Researcher: The target is VapD, a bacterial endoribonuclease. Its site is a largely helical surface mixing lysines with hydrophobic side chains, bordered by an acidic loop. The binder is an antibody Fv.

Target sequence: MYAIAFDLKVSDLEQHYSGNSYNNAYGDIKKYLETKGFTRQQGSVYFGDPDQVDAVKCVMAVNALSNQFPWFKQCVTDIRMLRIEENNDLTPAL

Starting Fv: VH: EVQLVESGGGLVQPGGSLRLSCAASGFTLKSTAIHWVRQAPGKGLEWVASIYRGGSSKYYADSVKGRFTISADTSKNTAYLQMNSLRAEDTAVYYCAREDYFWALDYWGQGTLVTVSS VL: DIQMTQSPSSLSASVGDRVTITCRASQSILLDLAWYQQKPGKAPKLLIYSADKLESGVPSRFSGSRSGTDFTLTISSLQPEDFATYYCQQYYDKRYTFGQGTKVEIK

Modeller: Numbering runs sequentially along each chain, not by an antibody scheme. All structures and outcomes here come from computer prediction, with no laboratory measurement behind them. Each mutant is compared with the template, meaning the best design so far.

At the start, heavy-chain CDR-H2 meets the target's loop around Asp51 and Gln52, while CDR-H3 lies against its helical Val56, Lys57 and Met60. The light chain covers target Tyr32, Thr35, Lys36 and Gln68.

Researcher: What does light-chain Tyr91Leu, in CDR-L3, do?

Modeller: The mutant ranks far lower, and the model cannot place it reliably on the target. Tyr91 hydrogen-bonds to target Lys36 through its backbone, which leucine could also do, so that contact doesn't explain the drop. The ring may help support the loop's shape.

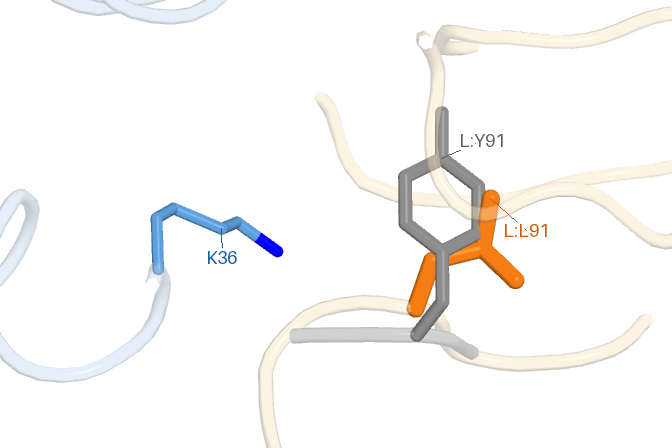
Light-chain Tyr91Leu, laid onto the template's pose by target Lys36, with the old side chain gray, the new one orange and target residues blue. Dashes in these pictures mark polar contacts in a single prediction; some don't hold up in repeat predictions, and the text doesn't count them.

Researcher: How about heavy-chain Glu99Asp, in CDR-H3, with light-chain Lys94Ala, in CDR-L3?

Modeller: The modelled interaction gets much weaker, with no dependable pose. Glu99 forms a salt bridge with target Lys57, and Lys94 hydrogen-bonds to target Gln52. Aspartate shortens the acid's reach and alanine removes the hydrogen-bonding group, but this pair alone can't tell us which matters.

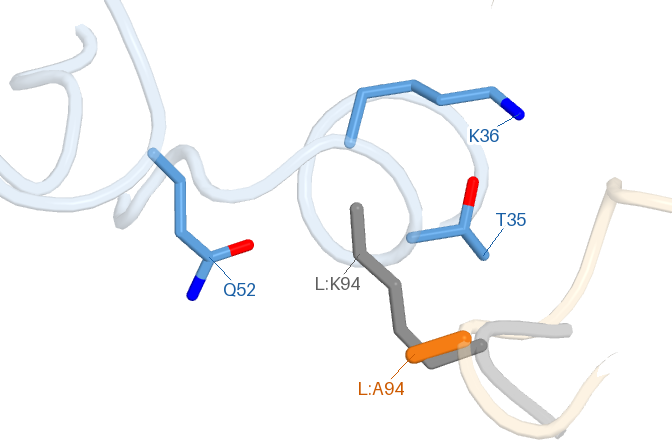
Light-chain Lys94Ala with target Thr35, Lys36 and Gln52.

Researcher: And heavy-chain Trp103Asp together with light-chain Asp32Glu?

Modeller: That is predicted to destabilize the complex severely, leaving its arrangement uncertain. Trp103, in CDR-H3, rests against target Lys36, Lys57, Met60 and Ala61, and a small acid offers little of its broad nonpolar surface. Asp32, in CDR-L1, pairs with target Lys36 and hydrogen-bonds to Tyr32 and Gln68, a network that a longer glutamate might disturb. Either swap could be responsible.

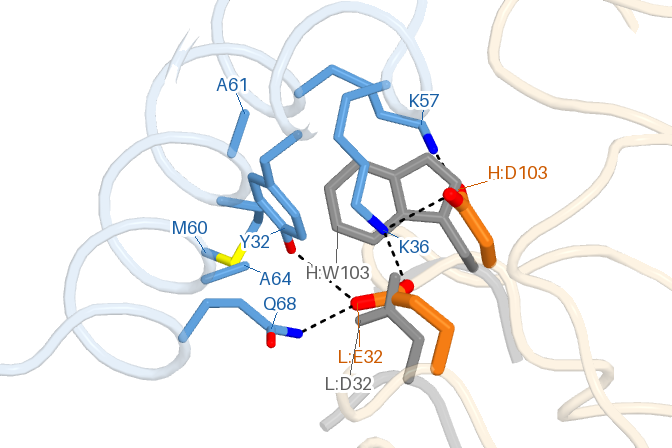
Heavy-chain Trp103Asp and light-chain Asp32Glu with target Tyr32, Lys36, Lys57, Met60, Ala61, Ala64 and Gln68.

Researcher: What happens with heavy-chain Glu99Asp alone?

Modeller: It ranks far lower and yields no trustworthy pose. The charge is unchanged, so the likely problem is geometry: an acid one methylene shorter may not reach target Lys57. This swap would suffice to account for the earlier pair's drop, leaving the effect of light-chain Lys94Ala unknown.

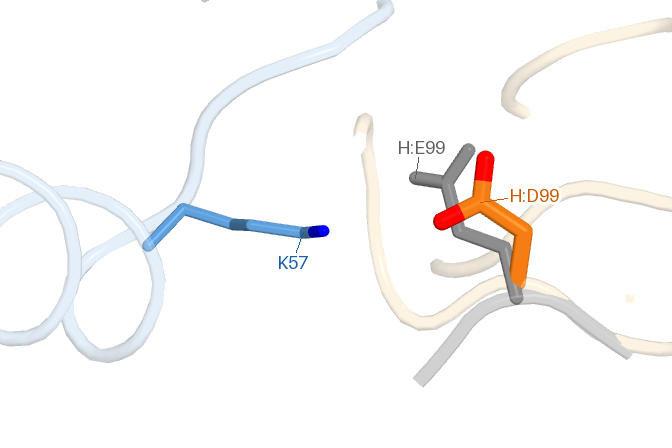
Heavy-chain Glu99Asp, laid onto the template's pose, with target Lys57.

Researcher: What about heavy-chain Ser56Asn, in CDR-H2?

Modeller: The ranking is about the same, and the template stays. Serine hydrogen-bonds to target Asp51 through both backbone and side chain, whereas asparagine only grazes it. Those bonds appear dispensable, perhaps because neighbouring heavy-chain residues also hold Asp51.

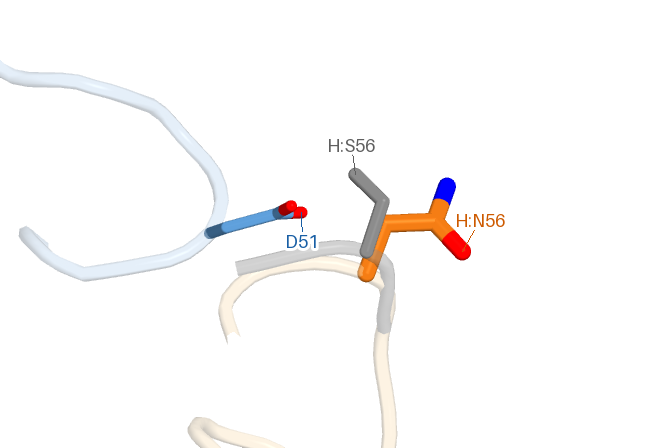
Heavy-chain Ser56Asn beside target Asp51.

Researcher: How does heavy-chain Glu99Asn fare?

Modeller: It is expected to hurt badly, and the model finds no convincing placement. Asparagine is shorter than glutamate and neutral, so it cannot form the salt bridge to target Lys57. Taken with the aspartate result, this suggests that the position needs glutamate's reach, and probably its charge too.

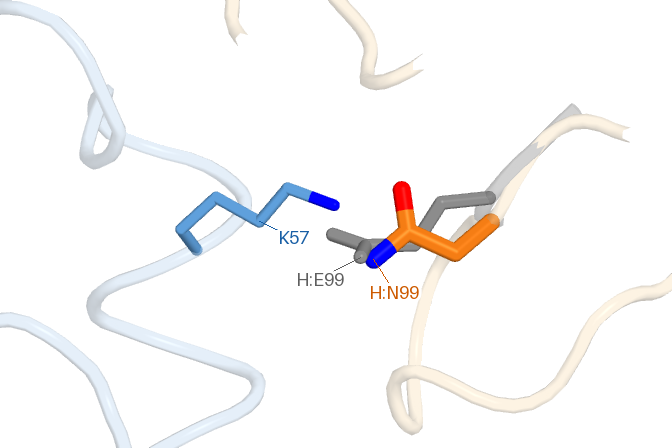
Heavy-chain Glu99Asn with target Lys57.

Researcher: Suppose heavy-chain Tyr52Lys, in CDR-H2, comes with light-chain Lys94Tyr?

Modeller: The modelled interaction gets weaker. The new lysine still lies against target Gln52, but the light-chain tyrosine loses the hydrogen bond to that residue and makes no lasting contact. Nearby, heavy-chain Arg53 trades its salt bridge with target Asp54 for packing there and bonds to the backbone of Asp51 and Val53. Heavy-chain Ser56 loses its backbone bond to target Asp51, and heavy-chain Trp103 slips off Met60. The disturbance is widespread and can't be assigned to one swap.

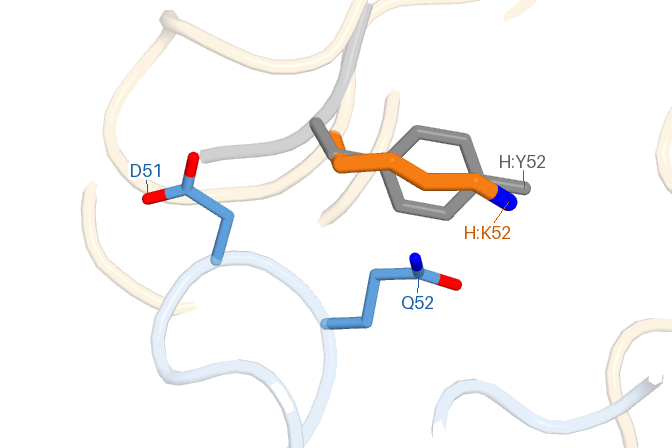
Heavy-chain Tyr52Lys with target Asp51 and Gln52.

Researcher: And heavy-chain Tyr52Pro?

Modeller: The predicted interaction is essentially unchanged, so the template keeps tyrosine. Proline sits against target Gln52 as tyrosine does, which suggests that this contact needs neither an aromatic ring nor a hydroxyl.

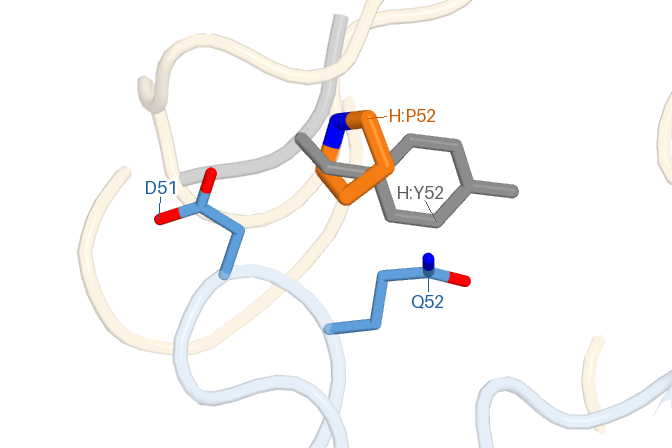
Heavy-chain Tyr52Pro with target Asp51 and Gln52.

Researcher: What comes of light-chain Leu30Arg, in CDR-L1?

Modeller: It ranks level with the template and isn't carried forward. Arginine touches target Tyr32, Gln68 and Phe69 just as leucine does, plausibly using the nonpolar stretch of its side chain. Heavy-chain Tyr101 also picks up contact with target Met60, without evident benefit.

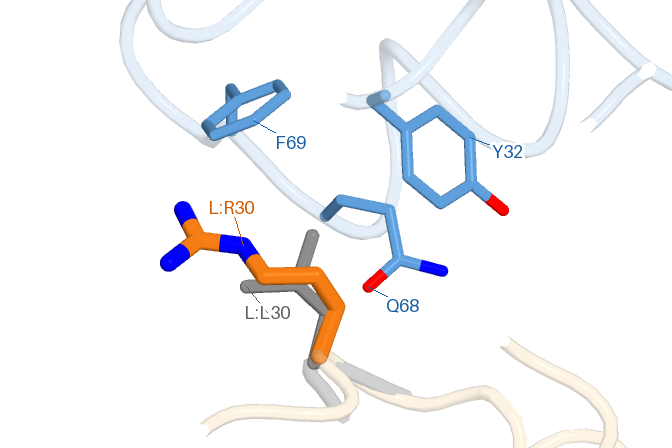
Light-chain Leu30Arg with target Tyr32, Gln68 and Phe69.

Researcher: What does heavy-chain Arg53Gly, in CDR-H2, do?

Modeller: The modelled interaction gets stronger, and this mutant becomes the template. Arginine forms a salt bridge with target Asp54, hydrogen-bonds to the backbone of Pro50 and leans on Asp51. Glycine gives those up and makes a backbone-to-backbone hydrogen bond with Asp51. Its small size and flexibility may let the two loops fit together better, which could outweigh the lost charge pair.

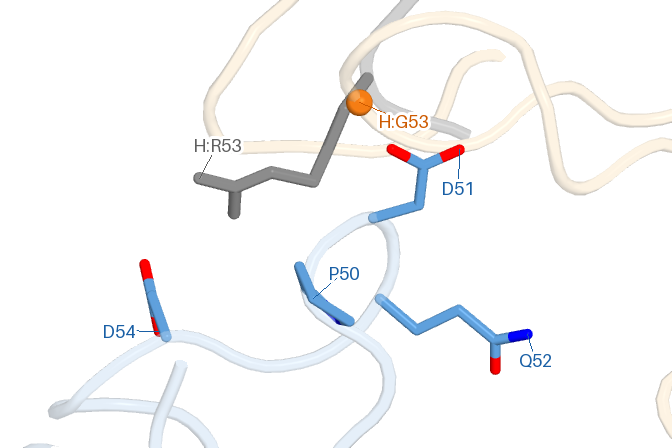
Heavy-chain Arg53Gly with target Pro50, Asp51, Gln52 and Asp54.

Researcher: How about heavy-chain Ser57Thr, in CDR-H2, plus light-chain Asp52Ser, in CDR-L2?

Modeller: The pair ranks higher, and both swaps enter the template. By now Ser57 hydrogen-bonds to target Asp49 and Gln52 and, through its backbone, to Asp51. Threonine keeps the Asp49 and backbone bonds and exchanges the Gln52 bond for one to Asp51. It also packs against Asp51 as well as Gln52, so a hydroxyl with an added methyl seems to suit this acidic loop. Light-chain position 52 has no stable target contact before or after, though an indirect contribution remains possible.

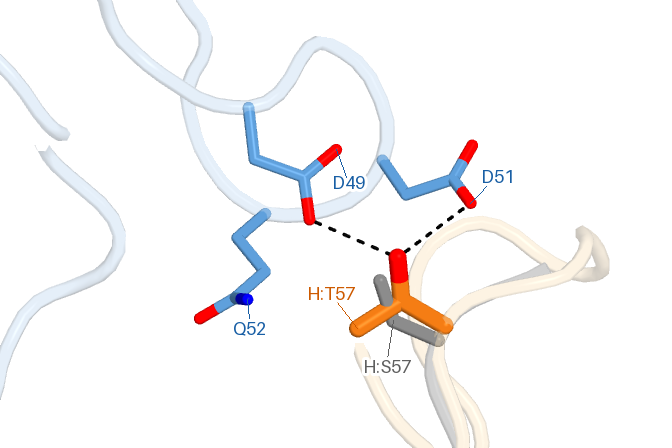
Heavy-chain Ser57Thr with target Asp49, Asp51 and Gln52.

Researcher: And heavy-chain Asp100Leu, in CDR-H3, with light-chain Asp32Asn?

Modeller: Together they are predicted to destabilize the complex greatly, and no reliable pose emerges. Asp100 bonds to target Lys57 through its backbone, while Asp32 has a salt bridge to target Lys36 and a hydrogen bond to Gln68. Asparagine keeps roughly that shape but loses the charge. Removing two acids near target lysines is a plausible cause, although neither swap is isolated.

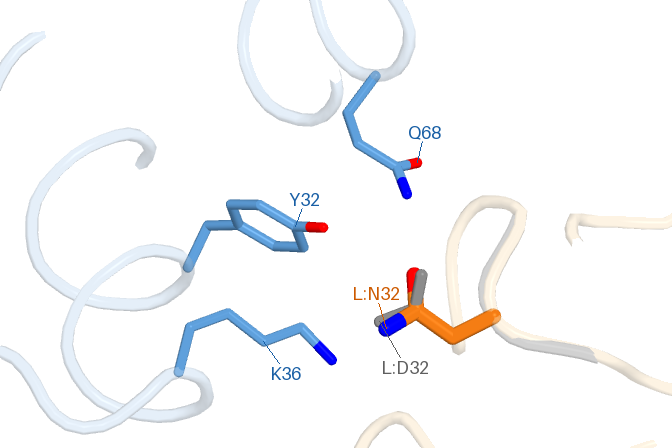
Light-chain Asp32Asn, laid onto the template's pose, with target Tyr32, Lys36 and Gln68.

Researcher: What about heavy-chain Phe102Lys and Ala104Val, both in CDR-H3?

Modeller: They are expected to help, and the template takes both. Phenylalanine lies against target Met60, lysine hardly reaches it, and position 104 makes no persistent target contact with either side chain. Heavy-chain Tyr101 now packs against Met60, and light-chain Asp32 gains a hydrogen bond and packing with target Tyr32. Meanwhile, heavy-chain Asp100 loses its backbone bond to target Lys57, and Tyr101 its packing there. The loop may be settling differently, but the swapped residues' own contacts don't explain the gain, and neither can take sole credit.

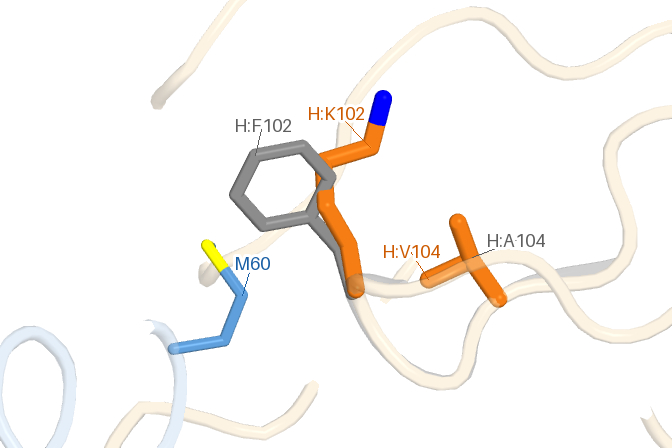
Heavy-chain Phe102Lys and Ala104Val with target Met60.

Researcher: How does heavy-chain Trp103Leu do alongside light-chain Tyr92Ile, in CDR-L3?

Modeller: This mutant ranks far lower, with its position on the target unresolved. Trp103 spans target Lys36, Lys57, Met60, Ala61 and Ala64. Tyr92 covers target Tyr32 and Thr35 and bonds to Thr35 through its backbone. Both replacements are hydrophobic but smaller and without flat rings, so lost surface coverage is a reasonable guess, at one position or both.

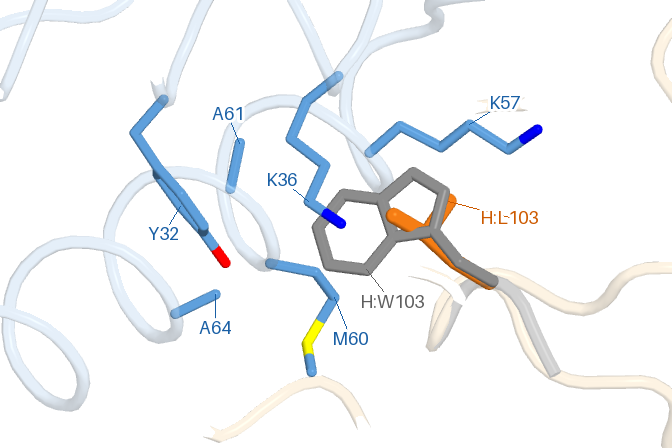
Heavy-chain Trp103Leu with target Tyr32, Lys36, Lys57, Met60, Ala61 and Ala64.

Researcher: What does heavy-chain Lys30Ser, in CDR-H1, change?

Modeller: The predicted interaction holds about steady, and the template keeps lysine. Neither side chain stays in contact with the target, which fits the lack of effect.

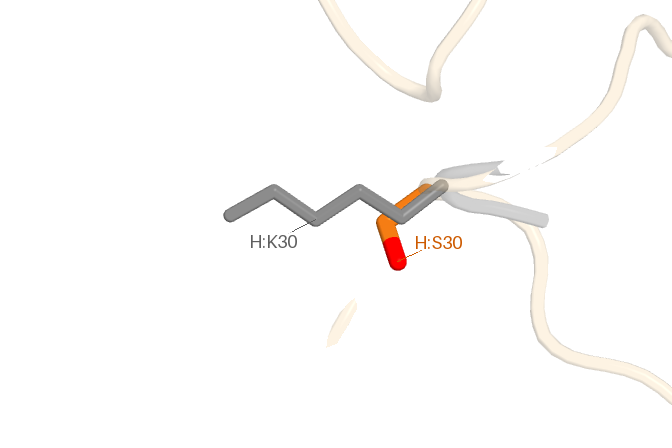
Heavy-chain Lys30Ser, with no target residue close enough to be drawn.

Researcher: And heavy-chain Tyr101Pro with light-chain Lys94Gln?

Modeller: They rank about the same as the template, so neither is kept. Proline retains tyrosine's contact with target Val56 but loses Met60. Lysine packs against target Lys36 and hydrogen-bonds to Gln52, whereas glutamine turns to Thr35, touching it and bonding to its backbone. Light-chain Tyr92 also gains a backbone bond to target Lys36. The new contacts may offset the lost ones.

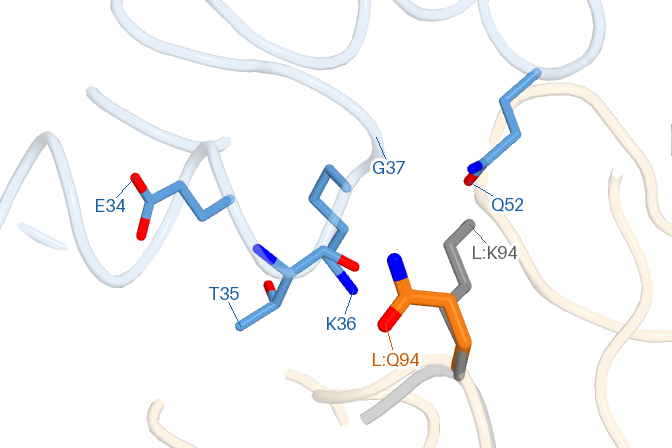
Light-chain Lys94Gln with target Glu34, Thr35, Lys36, Gly37 and Gln52.

Researcher: What happens with heavy-chain Gly53Arg and Lys102Phe, which restore the starting residues there?

Modeller: The modelled interaction gets weaker, and the template stands. Arginine again touches target Asp51 and bonds to the backbone of Pro50, but glycine's backbone-to-backbone bond is gone and the Asp54 salt bridge doesn't return. Phenylalanine regains target Met60, and heavy-chain Asp100 and Tyr101 recover their contacts with Lys57, while light-chain Asp32 stops packing against target Tyr32. The drop agrees with the earlier preference for glycine, so it doesn't establish what position 102 contributes.

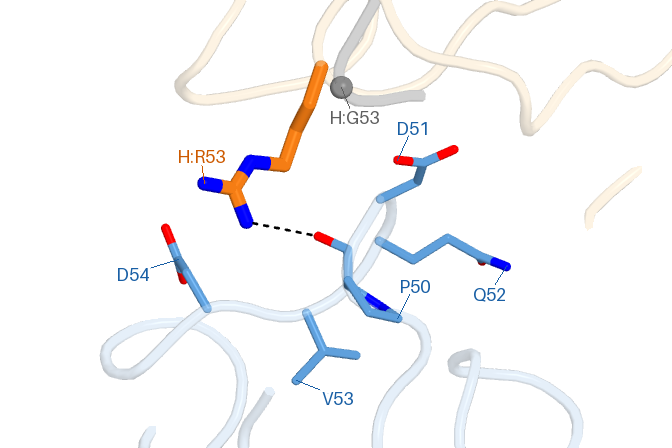
Heavy-chain Gly53Arg with target Pro50, Asp51, Gln52, Val53 and Asp54.

Researcher: Which design comes out best overall?

Modeller: The one carrying heavy-chain Arg53Gly, Ser57Thr, Phe102Lys and Ala104Val with light-chain Asp52Ser. It ranks far higher than the start and its interface is predicted with confidence, though whether it really binds is unknown.

Final Fv: VH: EVQLVESGGGLVQPGGSLRLSCAASGFTLKSTAIHWVRQAPGKGLEWVASIYGGGSTKYYADSVKGRFTISADTSKNTAYLQMNSLRAEDTAVYYCAREDYKWVLDYWGQGTLVTVSS VL: DIQMTQSPSSLSASVGDRVTITCRASQSILLDLAWYQQKPGKAPKLLIYSASKLESGVPSRFSGSRSGTDFTLTISSLQPEDFATYYCQQYYDKRYTFGQGTKVEIK

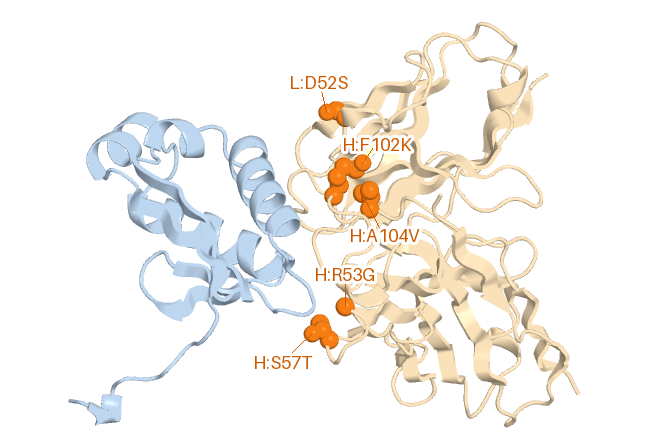
The whole final complex, with the target pale blue, the binder pale orange and side chains that differ from the start shown as orange spheres.

Researcher: So what does this target want from a binder?

Modeller: Against its helices, the predictions favor glutamate at heavy-chain 99 to reach target Lys57, and tyrosine at light-chain 91. They also favor keeping broad aromatics at heavy-chain 103, over target Met60 and Ala61, and at light-chain 92, over target Tyr32 and Thr35, with aspartate at light-chain 32 facing target Lys36. The evidence for those three comes only from paired swaps.

At the acidic loop, they favor glycine at heavy-chain 53 for a backbone bond to target Asp51, and probably threonine at heavy-chain 57. Heavy-chain Lys102 and Val104 are favored as a pair. Heavy-chain 30, 52 and 56 and light-chain 30 each tolerate a swap without gain.

The predictions argue against shortening or neutralizing the acids that pair with the target's lysines, shrinking the central aromatics, or keeping arginine at heavy-chain 53 simply because the loop opposite is acidic.